# Reshaping a minibinder against a HutD-family protein

The target was a HutD-family protein from Alphaproteobacteria.

Target sequence: MGHIEVLRAADRVAMPWKNGGGITHEIAIFPADAGMDDFLWRLSMAEVAAPGPFSAFSGIDRILAVLDGTLHLSGDTIGDIFITPQSTPCAFPGDAAVIGQPIGGPVLDLNAMVRTGAYRAEMRHLAPSDHRVGAPSAAFVALGPVRCEADGIVETLDRLDCLLLEDVMTISFTGTANALLVRFLPA

Starting binder: ELTFKLNDDGELLVYDEDGNLIKSLARHPSSRADRRLGSPAFRRWEERQVRQLTRIHREGAQAPH

Structure prediction before any mutation:
């Protein structure tokens, strides 16, 4: 028997950066009582308003998708890449030195982090249809208004609302918008 | 250490160590999940807010991107 938790964008706590260059909203963290030093996986959204370095996280692997805008990422490990909402999510080591620069306006991104050796993360775009969840822990992130069904439960989500899926086998959704599915797989 | 109080309207009130109200949260009105005060769904939402805010307050602005 699976478990589904609706995580509304409006319920998130904004965490402004010290340097004023952006805001982070944590979507979910595992274990639930973990902090930045001992989480096994974490999902967040960030508004990047100014150029600057990303924080380095030792022992962490990251995947980043852009939800709005264009983000330039640069660094010795990552090279020079531009990520848009149409780009494949970008994976990179958490301890890589990375500079992020919003191009032509602020950027909204979705960031999944996992403890290296404990979890792997995958992130993929979904069109409205029936999909396998494919992981014991996953998050379904709406990119616009959608109607979802999983385990006989129906939910309507607005843009950036999420479903946290635990031991759920399939998810179906309808509407005019796509979604992102984030999988957290034990390594 | 933060203090939390749930009022009769389903708003979660958050107070700092000096007793100042620093935040007020309510579930999104469009939620289809059971919104009744005291329901399992409401309690899960409430517990999540309490855990997130407590951790962020303890850690301060240490959670950059």
């Amino acid at each position: 028997m699976g478990h589904i938790e609706v995580l509304r964008a409006a319920d998130r706590v904004a965490m402004p950066w010290k340097n004023g260059g952006g805001i982070t909203h944590e979507i979910a963290i595992f274990p639930a009582d973990a902090g930045m030093d001992d989480f096994l996986w974490r999902l967040s959204m960030a508004e990047v308003a100014a150029p600057g370095p990303f924080s380095a996280f030792s022992g962490i692997d990251r995947i980043l998708a852009v939800l709005d805008g264009t983000l330039h990422l640069s660094g010795d490990t990552i090279g020079d890449i531009f990520i848009t909402p149409q780009s494949t999510p970008c994976a990179f080591p958490g301890d890589a030195a990375v500079i992020g620069q919003p191009i032509g306006g602020p950027v909204l991104d979705l960031n999944a982090m996992v403890r290296t050796g404990a979890y792997r993360a995958e992130m993929r775009h979904l069109a409205p249809s029936d999909h396998r969840v494919g992981a014991p822990s996953a998050a379904f992130v709406a990119l616009g208004p959608v109607r979802c069904e999983a385990d006989g439960i129906v939910e309507t989500l607005d843009r950036l609302d999420c479903l946290l899926l635990e031991d759920v086998m399939t998810i179906s959704f309808t509407g005019t918008a796509n979604a992102l599915l984030v999988r957290f797989l034990p390594a | 250490e933060l203090t939390f109080k749930l009022n009769d309207d389903g708003e979660l009130l958050v107070y700092d160590e000096d007793g100042n109200l620093i935040k007020s949260l309510a579930r999104h009105p469009s939620s289809r999940a059971d919104r009744r005060l005291g329901s399992p769904a409401f309690r899960r939402w409430e517990e999540r807010q309490v855990r997130q805010l407590t951790r962020i307050h303890r850690e301060g602005a240490q959670a950059p991107h």

Every structure and binding outcome here was predicted, and none was measured.

## The binder's helix, third strand and loops

Round 1 changed binder lysine 23 to isoleucine in the third strand and glutamine 52 to glutamate in the helix. The starting design had no reliable placement on the target, so none of its residues had assignable contacts. The pair was predicted to be harmful. Placement remained uncertain, leaving no structural explanation.

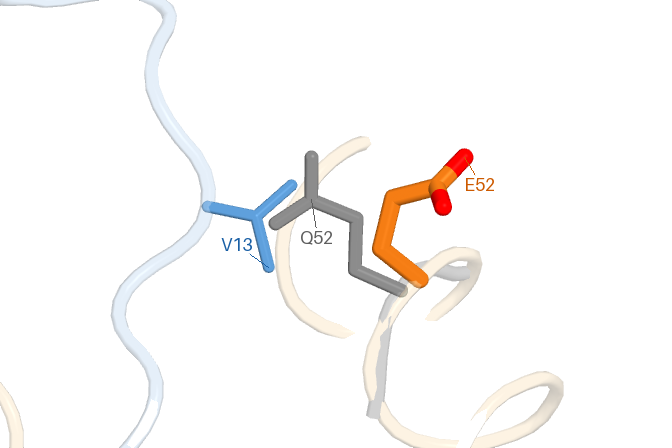
Glutamine 52 to glutamate near target Val13, with the old binder overlaid on the new pose (old side chain gray, new orange, target blue). Throughout, dashed lines are the polar contacts of just the one model drawn; the text goes by what most predictions agree on, which may be fewer bonds.

Round 2 tried glutamate 59 to valine, also in the helix. It scored about level with the start, which remained the running best. Val59 found no lasting partner.

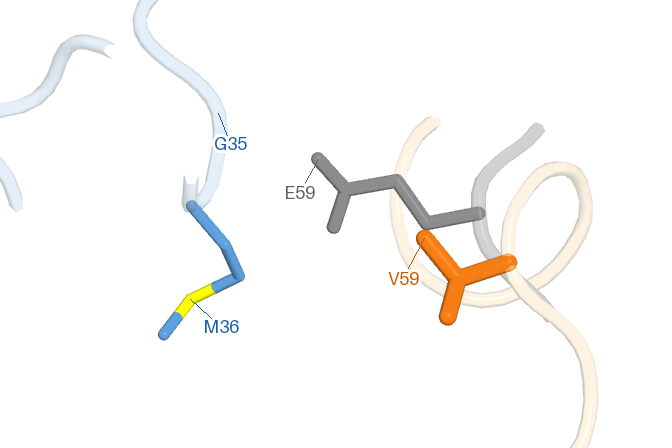
Glutamate 59 to valine near target Gly35 and Met36.

In round 3, helix arginine 51 to phenylalanine accompanied glutamine 62 to tryptophan in the C-terminal tail. The predicted effect was neutral, and the added aromatic rings left the pose unresolved.

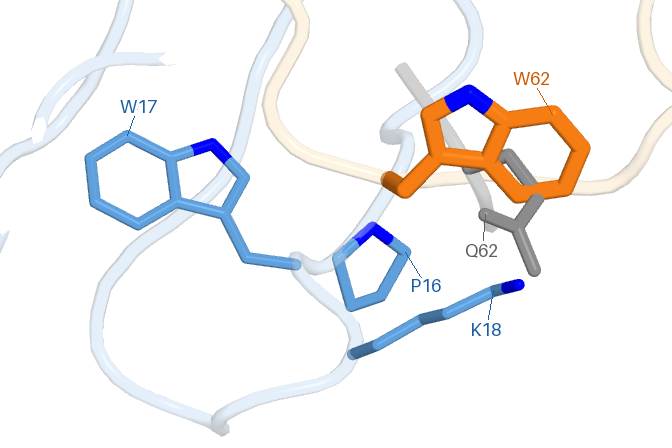
Glutamine 62 to tryptophan, overlaid near target Pro16, Trp17 and Lys18.

Round 4 changed helix arginine 55 to lysine. This was predicted to be harmless but was not kept. Lys55 formed a salt bridge with target Glu26 and a hydrogen bond to the target's Ala34 backbone, suggesting that positive charge suited this spot.

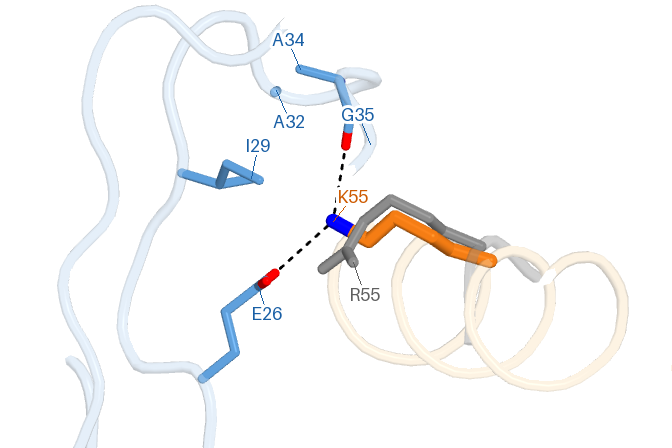
Arginine 55 to lysine near target Glu26, Ala34 and Gly35.

Two helix replacements made up round 5: arginine 48 to glutamate and glutamate 59 to glutamine. Together they were computed to be unfavorable. Repulsion between binder Glu48 and target Glu5 was conceivable, but no dependable pose supported it.

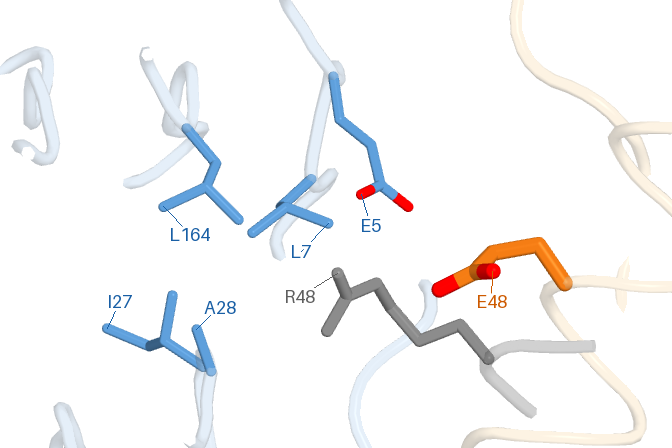
Arginine 48 to glutamate near target Glu5, Leu7 and Ile27.

Round 6 paired loop serine 31 to aspartate with helix arginine 44 to serine. The prediction hardly moved, and the binder still lacked a clear position.

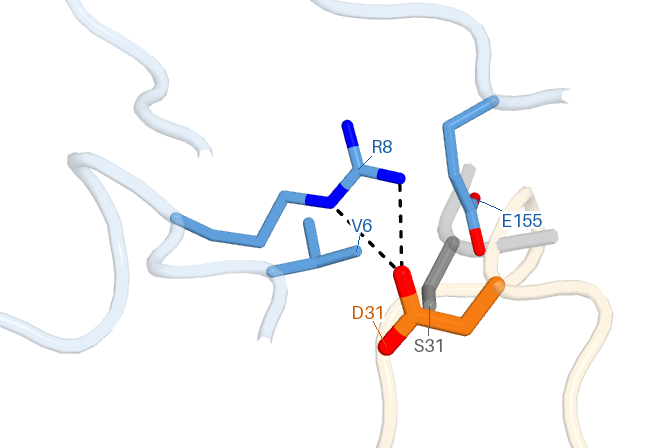
Serine 31 to aspartate near target Val6, Arg8 and Glu155.

Round 7 changed loop arginine 32 to valine and helix leucine 53 to valine. The design scored alongside the running best. Val53 grazed target Val13, while Val32 made no consistent contact.

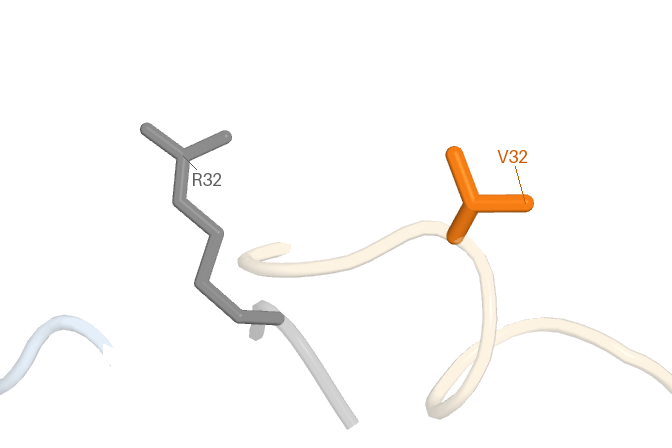
Arginine 32 to valine, overlaid, with no target residue near enough to draw.

Round 8 combined loop alanine 33 to valine with helix glutamate 59 to lysine. These were expected to hurt, for reasons the unsettled pose could not reveal. The starting design remained the running best.

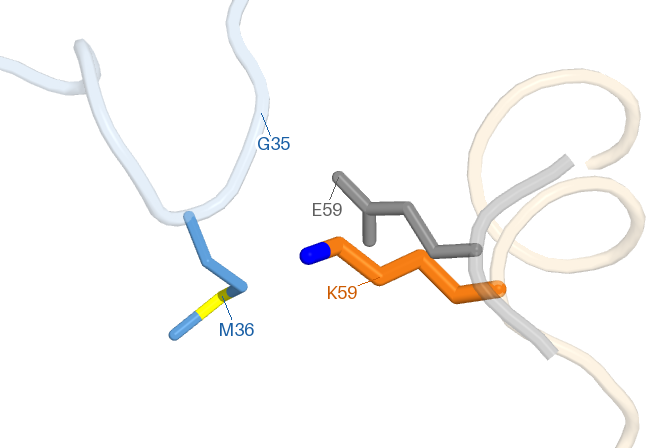
Glutamate 59 to lysine near target Gly35 and Met36.

## The binder's tail and the adjoining helix

Round 9 changed histidine 65 to asparagine at the tip of the tail. The predicted effect was positive, and the replacement was carried forward. The binder now had a defined pose, with Asn65 resting against target Trp17 and Phe54. Its backbone hydrogen-bonded to target Arg62 and the Ser55 backbone, and its side chain to target Asp109. A compact amide probably fitted this partly aromatic, partly polar site better than a histidine ring.

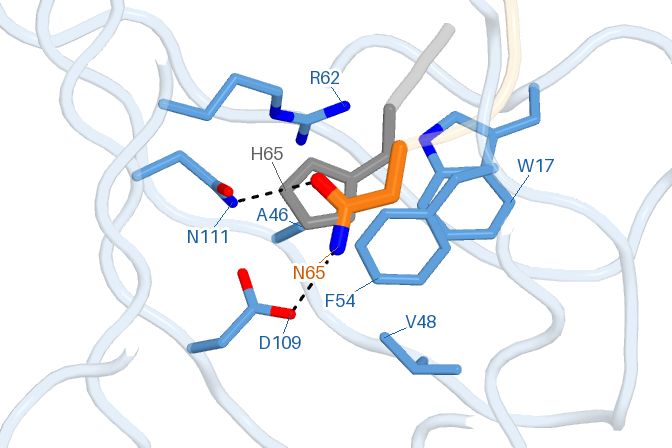
Histidine 65 to asparagine among target Trp17, Phe54, Arg62 and Asp109.

Round 10 tried arginine 55 to tyrosine with alanine 63 to tyrosine. Binder Arg55 had formed a salt bridge with target Glu26 and bonded to the Ala34 backbone, despite the target's positive Arg42 nearby. Binder Ala63 had brushed target Trp17 and Ser55. The variant scored far below the running best and lost its defined pose. The missing charge, crowding in the tail, or both could have been responsible.

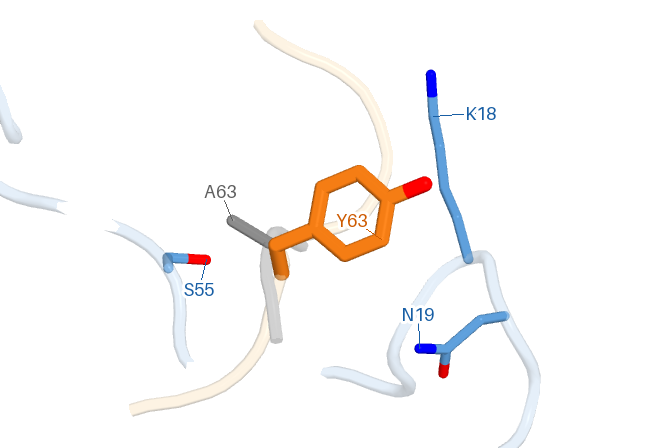
Alanine 63 to tyrosine near target Lys18, Asn19 and Ser55.

## The binder's central loop, N-terminus and helix face

Round 11 changed loop serine 30 to lysine, where the serine had hydrogen-bonded to target Glu155. The computed effect was negligible, so serine stayed. Lys30 made a salt bridge with target Asp158 while binder Arg44 lost contact with target His3, perhaps an even trade.

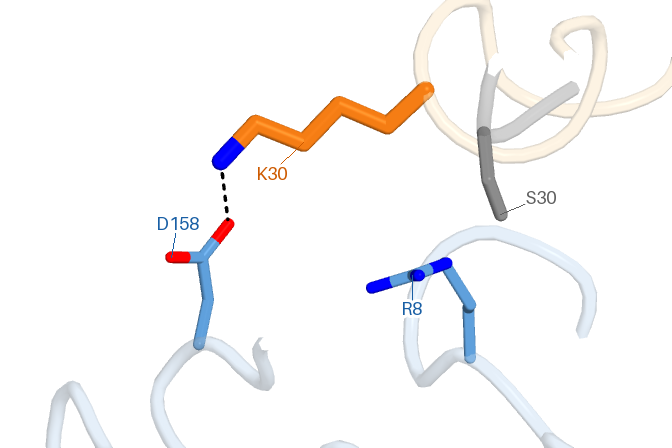
Serine 30 to lysine, overlaid near target Arg8 and Asp158.

In round 12, isoleucine 56 to valine shortened a helix side chain that lay against target Met15. It was predicted to be harmless, though not adopted. Valine still reached Met15, so the extra carbon seemed dispensable.

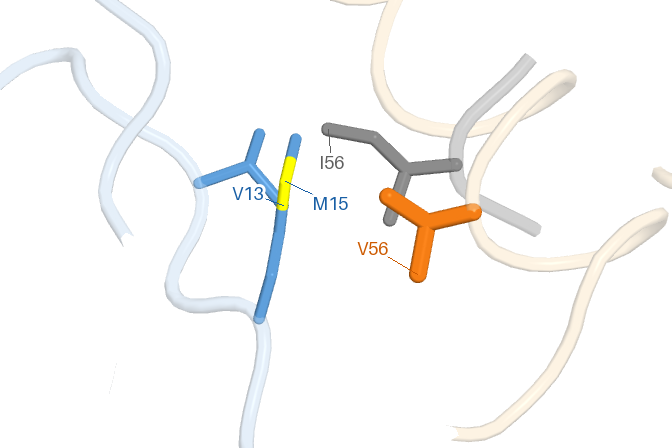
Isoleucine 56 to valine near target Val13 and Met15.

Round 13 changed glutamate 1 to methionine at the binder's N-terminus, which had no stable contact. The prediction was essentially unchanged, and glutamate stayed. Methionine did not engage the target either.

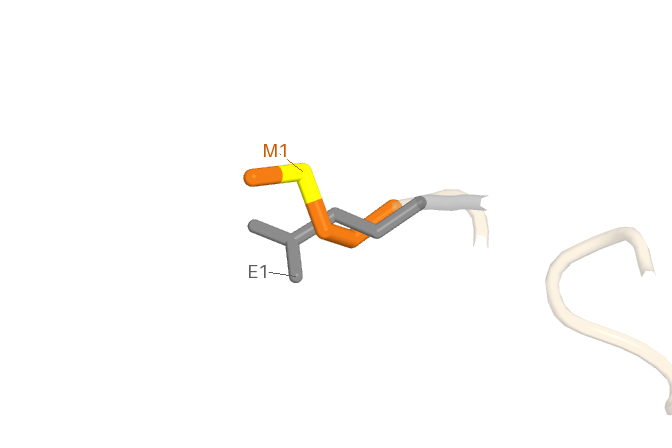
Glutamate 1 to methionine, with no target residue near enough to draw.

Round 14 brought loop arginine 27 to histidine and helix glutamine 49 to lysine. Both old residues had only skimmed target Asp11. The pair was computed to be favorable and joined the running best. His27 remained peripheral, but Lys49 lay against Asp11 and hydrogen-bonded to its backbone. Binder His28 also gained packing and a hydrogen bond with Asp11, and binder Leu25 met target Val13. Binder Arg55 was no longer close to target Arg42, while binder Gln62 lost a backbone bond to target Pro16. Closer seating around Asp11 plausibly explained the gain, though neither replacement was tested alone.

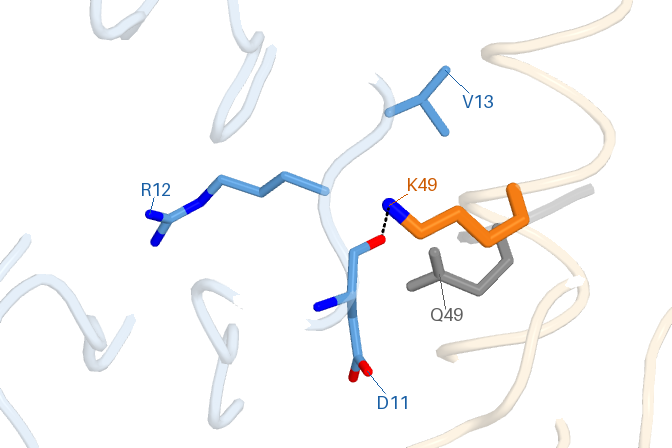
Glutamine 49 to lysine near target Asp11, Arg12 and Val13.

## The surface around target Met15

Round 15 changed lysine 23 to arginine and glutamine 62 to proline. Lys23 had lightly touched target Val13, while Gln62 had leaned on target Met15 and shared a backbone hydrogen bond with target Lys18. The combination was expected to help, and both were kept.

Pro62 preserved those contacts and spread onto target Pro16 and Trp17, whereas Arg23 merely grazed target Val13 and Ala14. Elsewhere, binder Arg44 gained a salt bridge with target Glu5, binder Arg51 met target Asp33, and binder Gln52 lost its bond to the target's Glu26 backbone. Proline's ring may have stiffened the tail while adding nonpolar contact, but its contribution was not isolated.

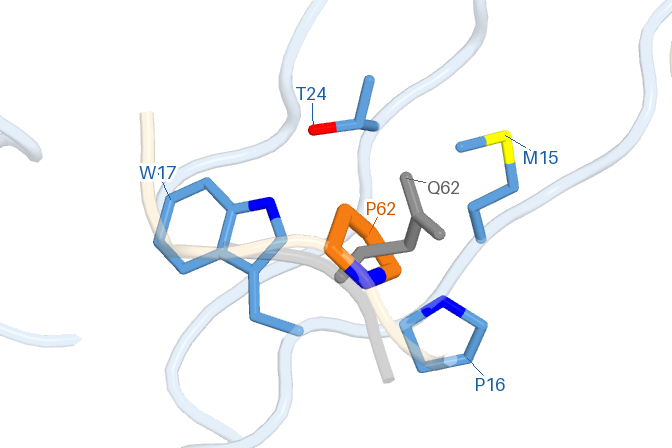
Glutamine 62 to proline near target Met15, Pro16 and Trp17.

Round 16 paired glutamine 52 to leucine with isoleucine 56 to leucine. Gln52 had hydrogen-bonded to target Glu26, and Ile56 had rested on target Met15. This design scored above the running best and replaced it. Leu52 nestled against target Val13, Met15 and Glu26, and Leu56 stayed on Met15. The new contacts of binder Arg44 and Arg51 disappeared, and binder Arg55 again approached target Arg42. Better burial of the hydrophobic patch by the two leucines probably outweighed those costs.

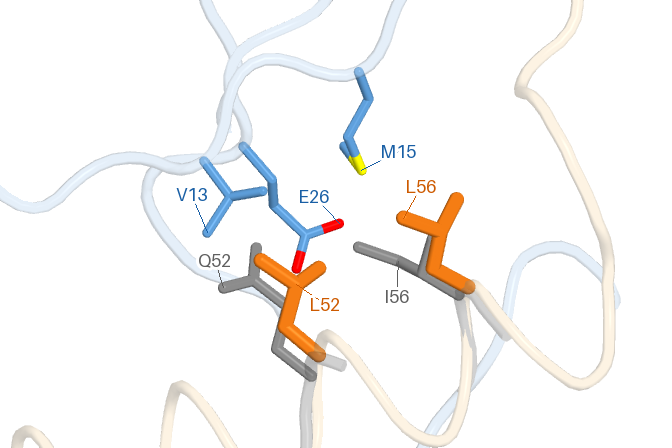
Glutamine 52 to leucine and isoleucine 56 to leucine near target Val13, Met15 and Glu26.

Round 17 tried arginine 55 to glutamine with leucine 56 to valine. Arg55 had held target Glu26, Ala34 and Gly35, and Leu56 had covered target Met15. The predicted effect was strongly negative. The binder shifted, with Val56 still on Met15 and Gln55 only just reaching it. Binder Leu25 slid from target Val13 to Asp11, binder His28 lost contacts with target Ala10 and Asp11, and binder Arg23 bonded to the target backbone at Ala10 and Arg12. Since valine had been tolerated in round 12, albeit with different neighbors, the lost salt bridge was the likelier cause.

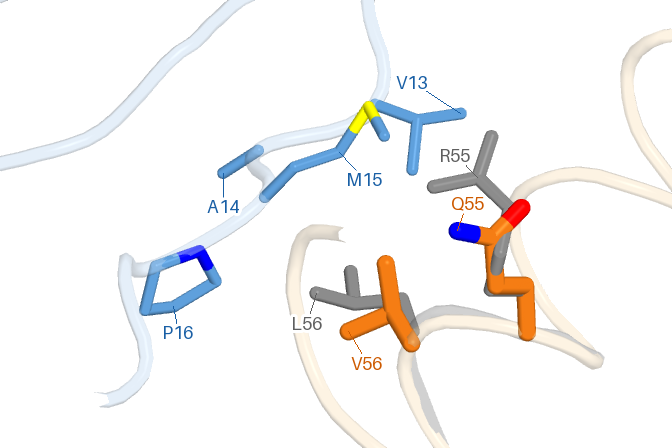
Arginine 55 to glutamine and leucine 56 to valine, overlaid near target Val13 through Pro16.

Round 18 changed proline 62 to leucine and alanine 63 to threonine. Pro62 had engaged target Met15 through Lys18, and Ala63 had glanced off target Trp17 and Ser55. The pair was predicted to be very harmful. Neither new residue held a contact, binder Leu52 left target Met15 and Glu26, and binder Glu59 lost its bond to the target's Met36 backbone. A disturbed tail apparently loosened the helix too, though either replacement could have caused this.

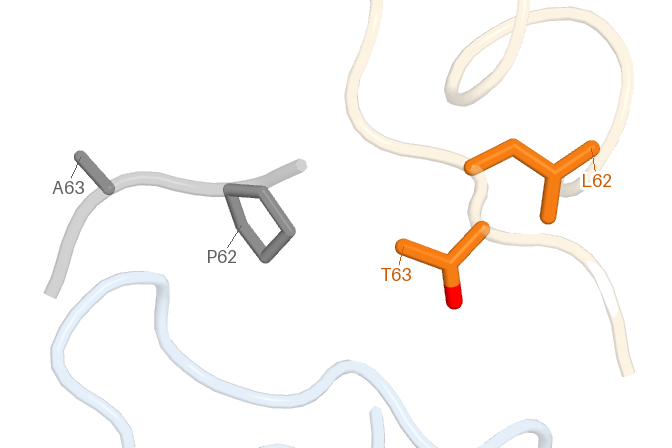
Proline 62 to leucine and alanine 63 to threonine, overlaid, with no target residue near enough to draw.

## The whole interface

The best design came from round 16 and scored far above the start. It carried Arg23, His27, Lys49, Leu52, Leu56, Pro62 and Asn65.

Final binder: ELTFKLNDDGELLVYDEDGNLIRSLAHHPSSRADRRLGSPAFRRWEERKVRLLTRLHREGAPAPN

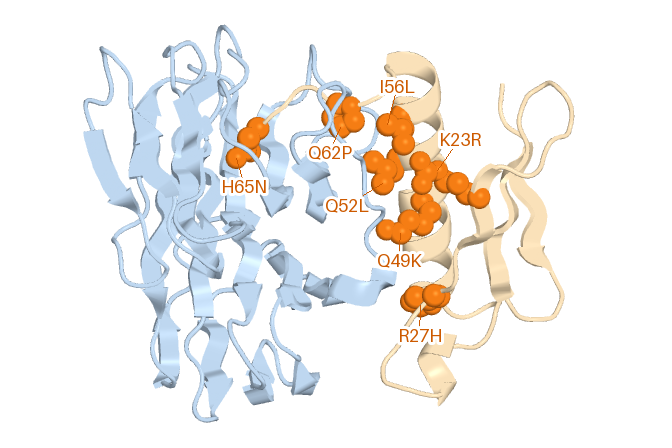
The final complex, with the target pale blue, the binder pale orange and the changed side chains as orange spheres.

The predictions favored a binder anchored by both tail and helix. In the tail, they favored a small amide at 65 beside target Trp17, Phe54 and Asp109, and proline at 62 along target Met15 to Lys18. On the helix, they favored aliphatic side chains at 52 and 56 over target Val13 and Met15, and a positive charge at 55 facing target Glu26. Binder Lys49 and His28 held target Asp11, while binder Arg48 paired with target Glu5.

The changes to avoid, each seen only in paired replacements, were removing the charge at 55, reversing it at 48, placing an acid at 52, giving up Pro62 and enlarging Ala63.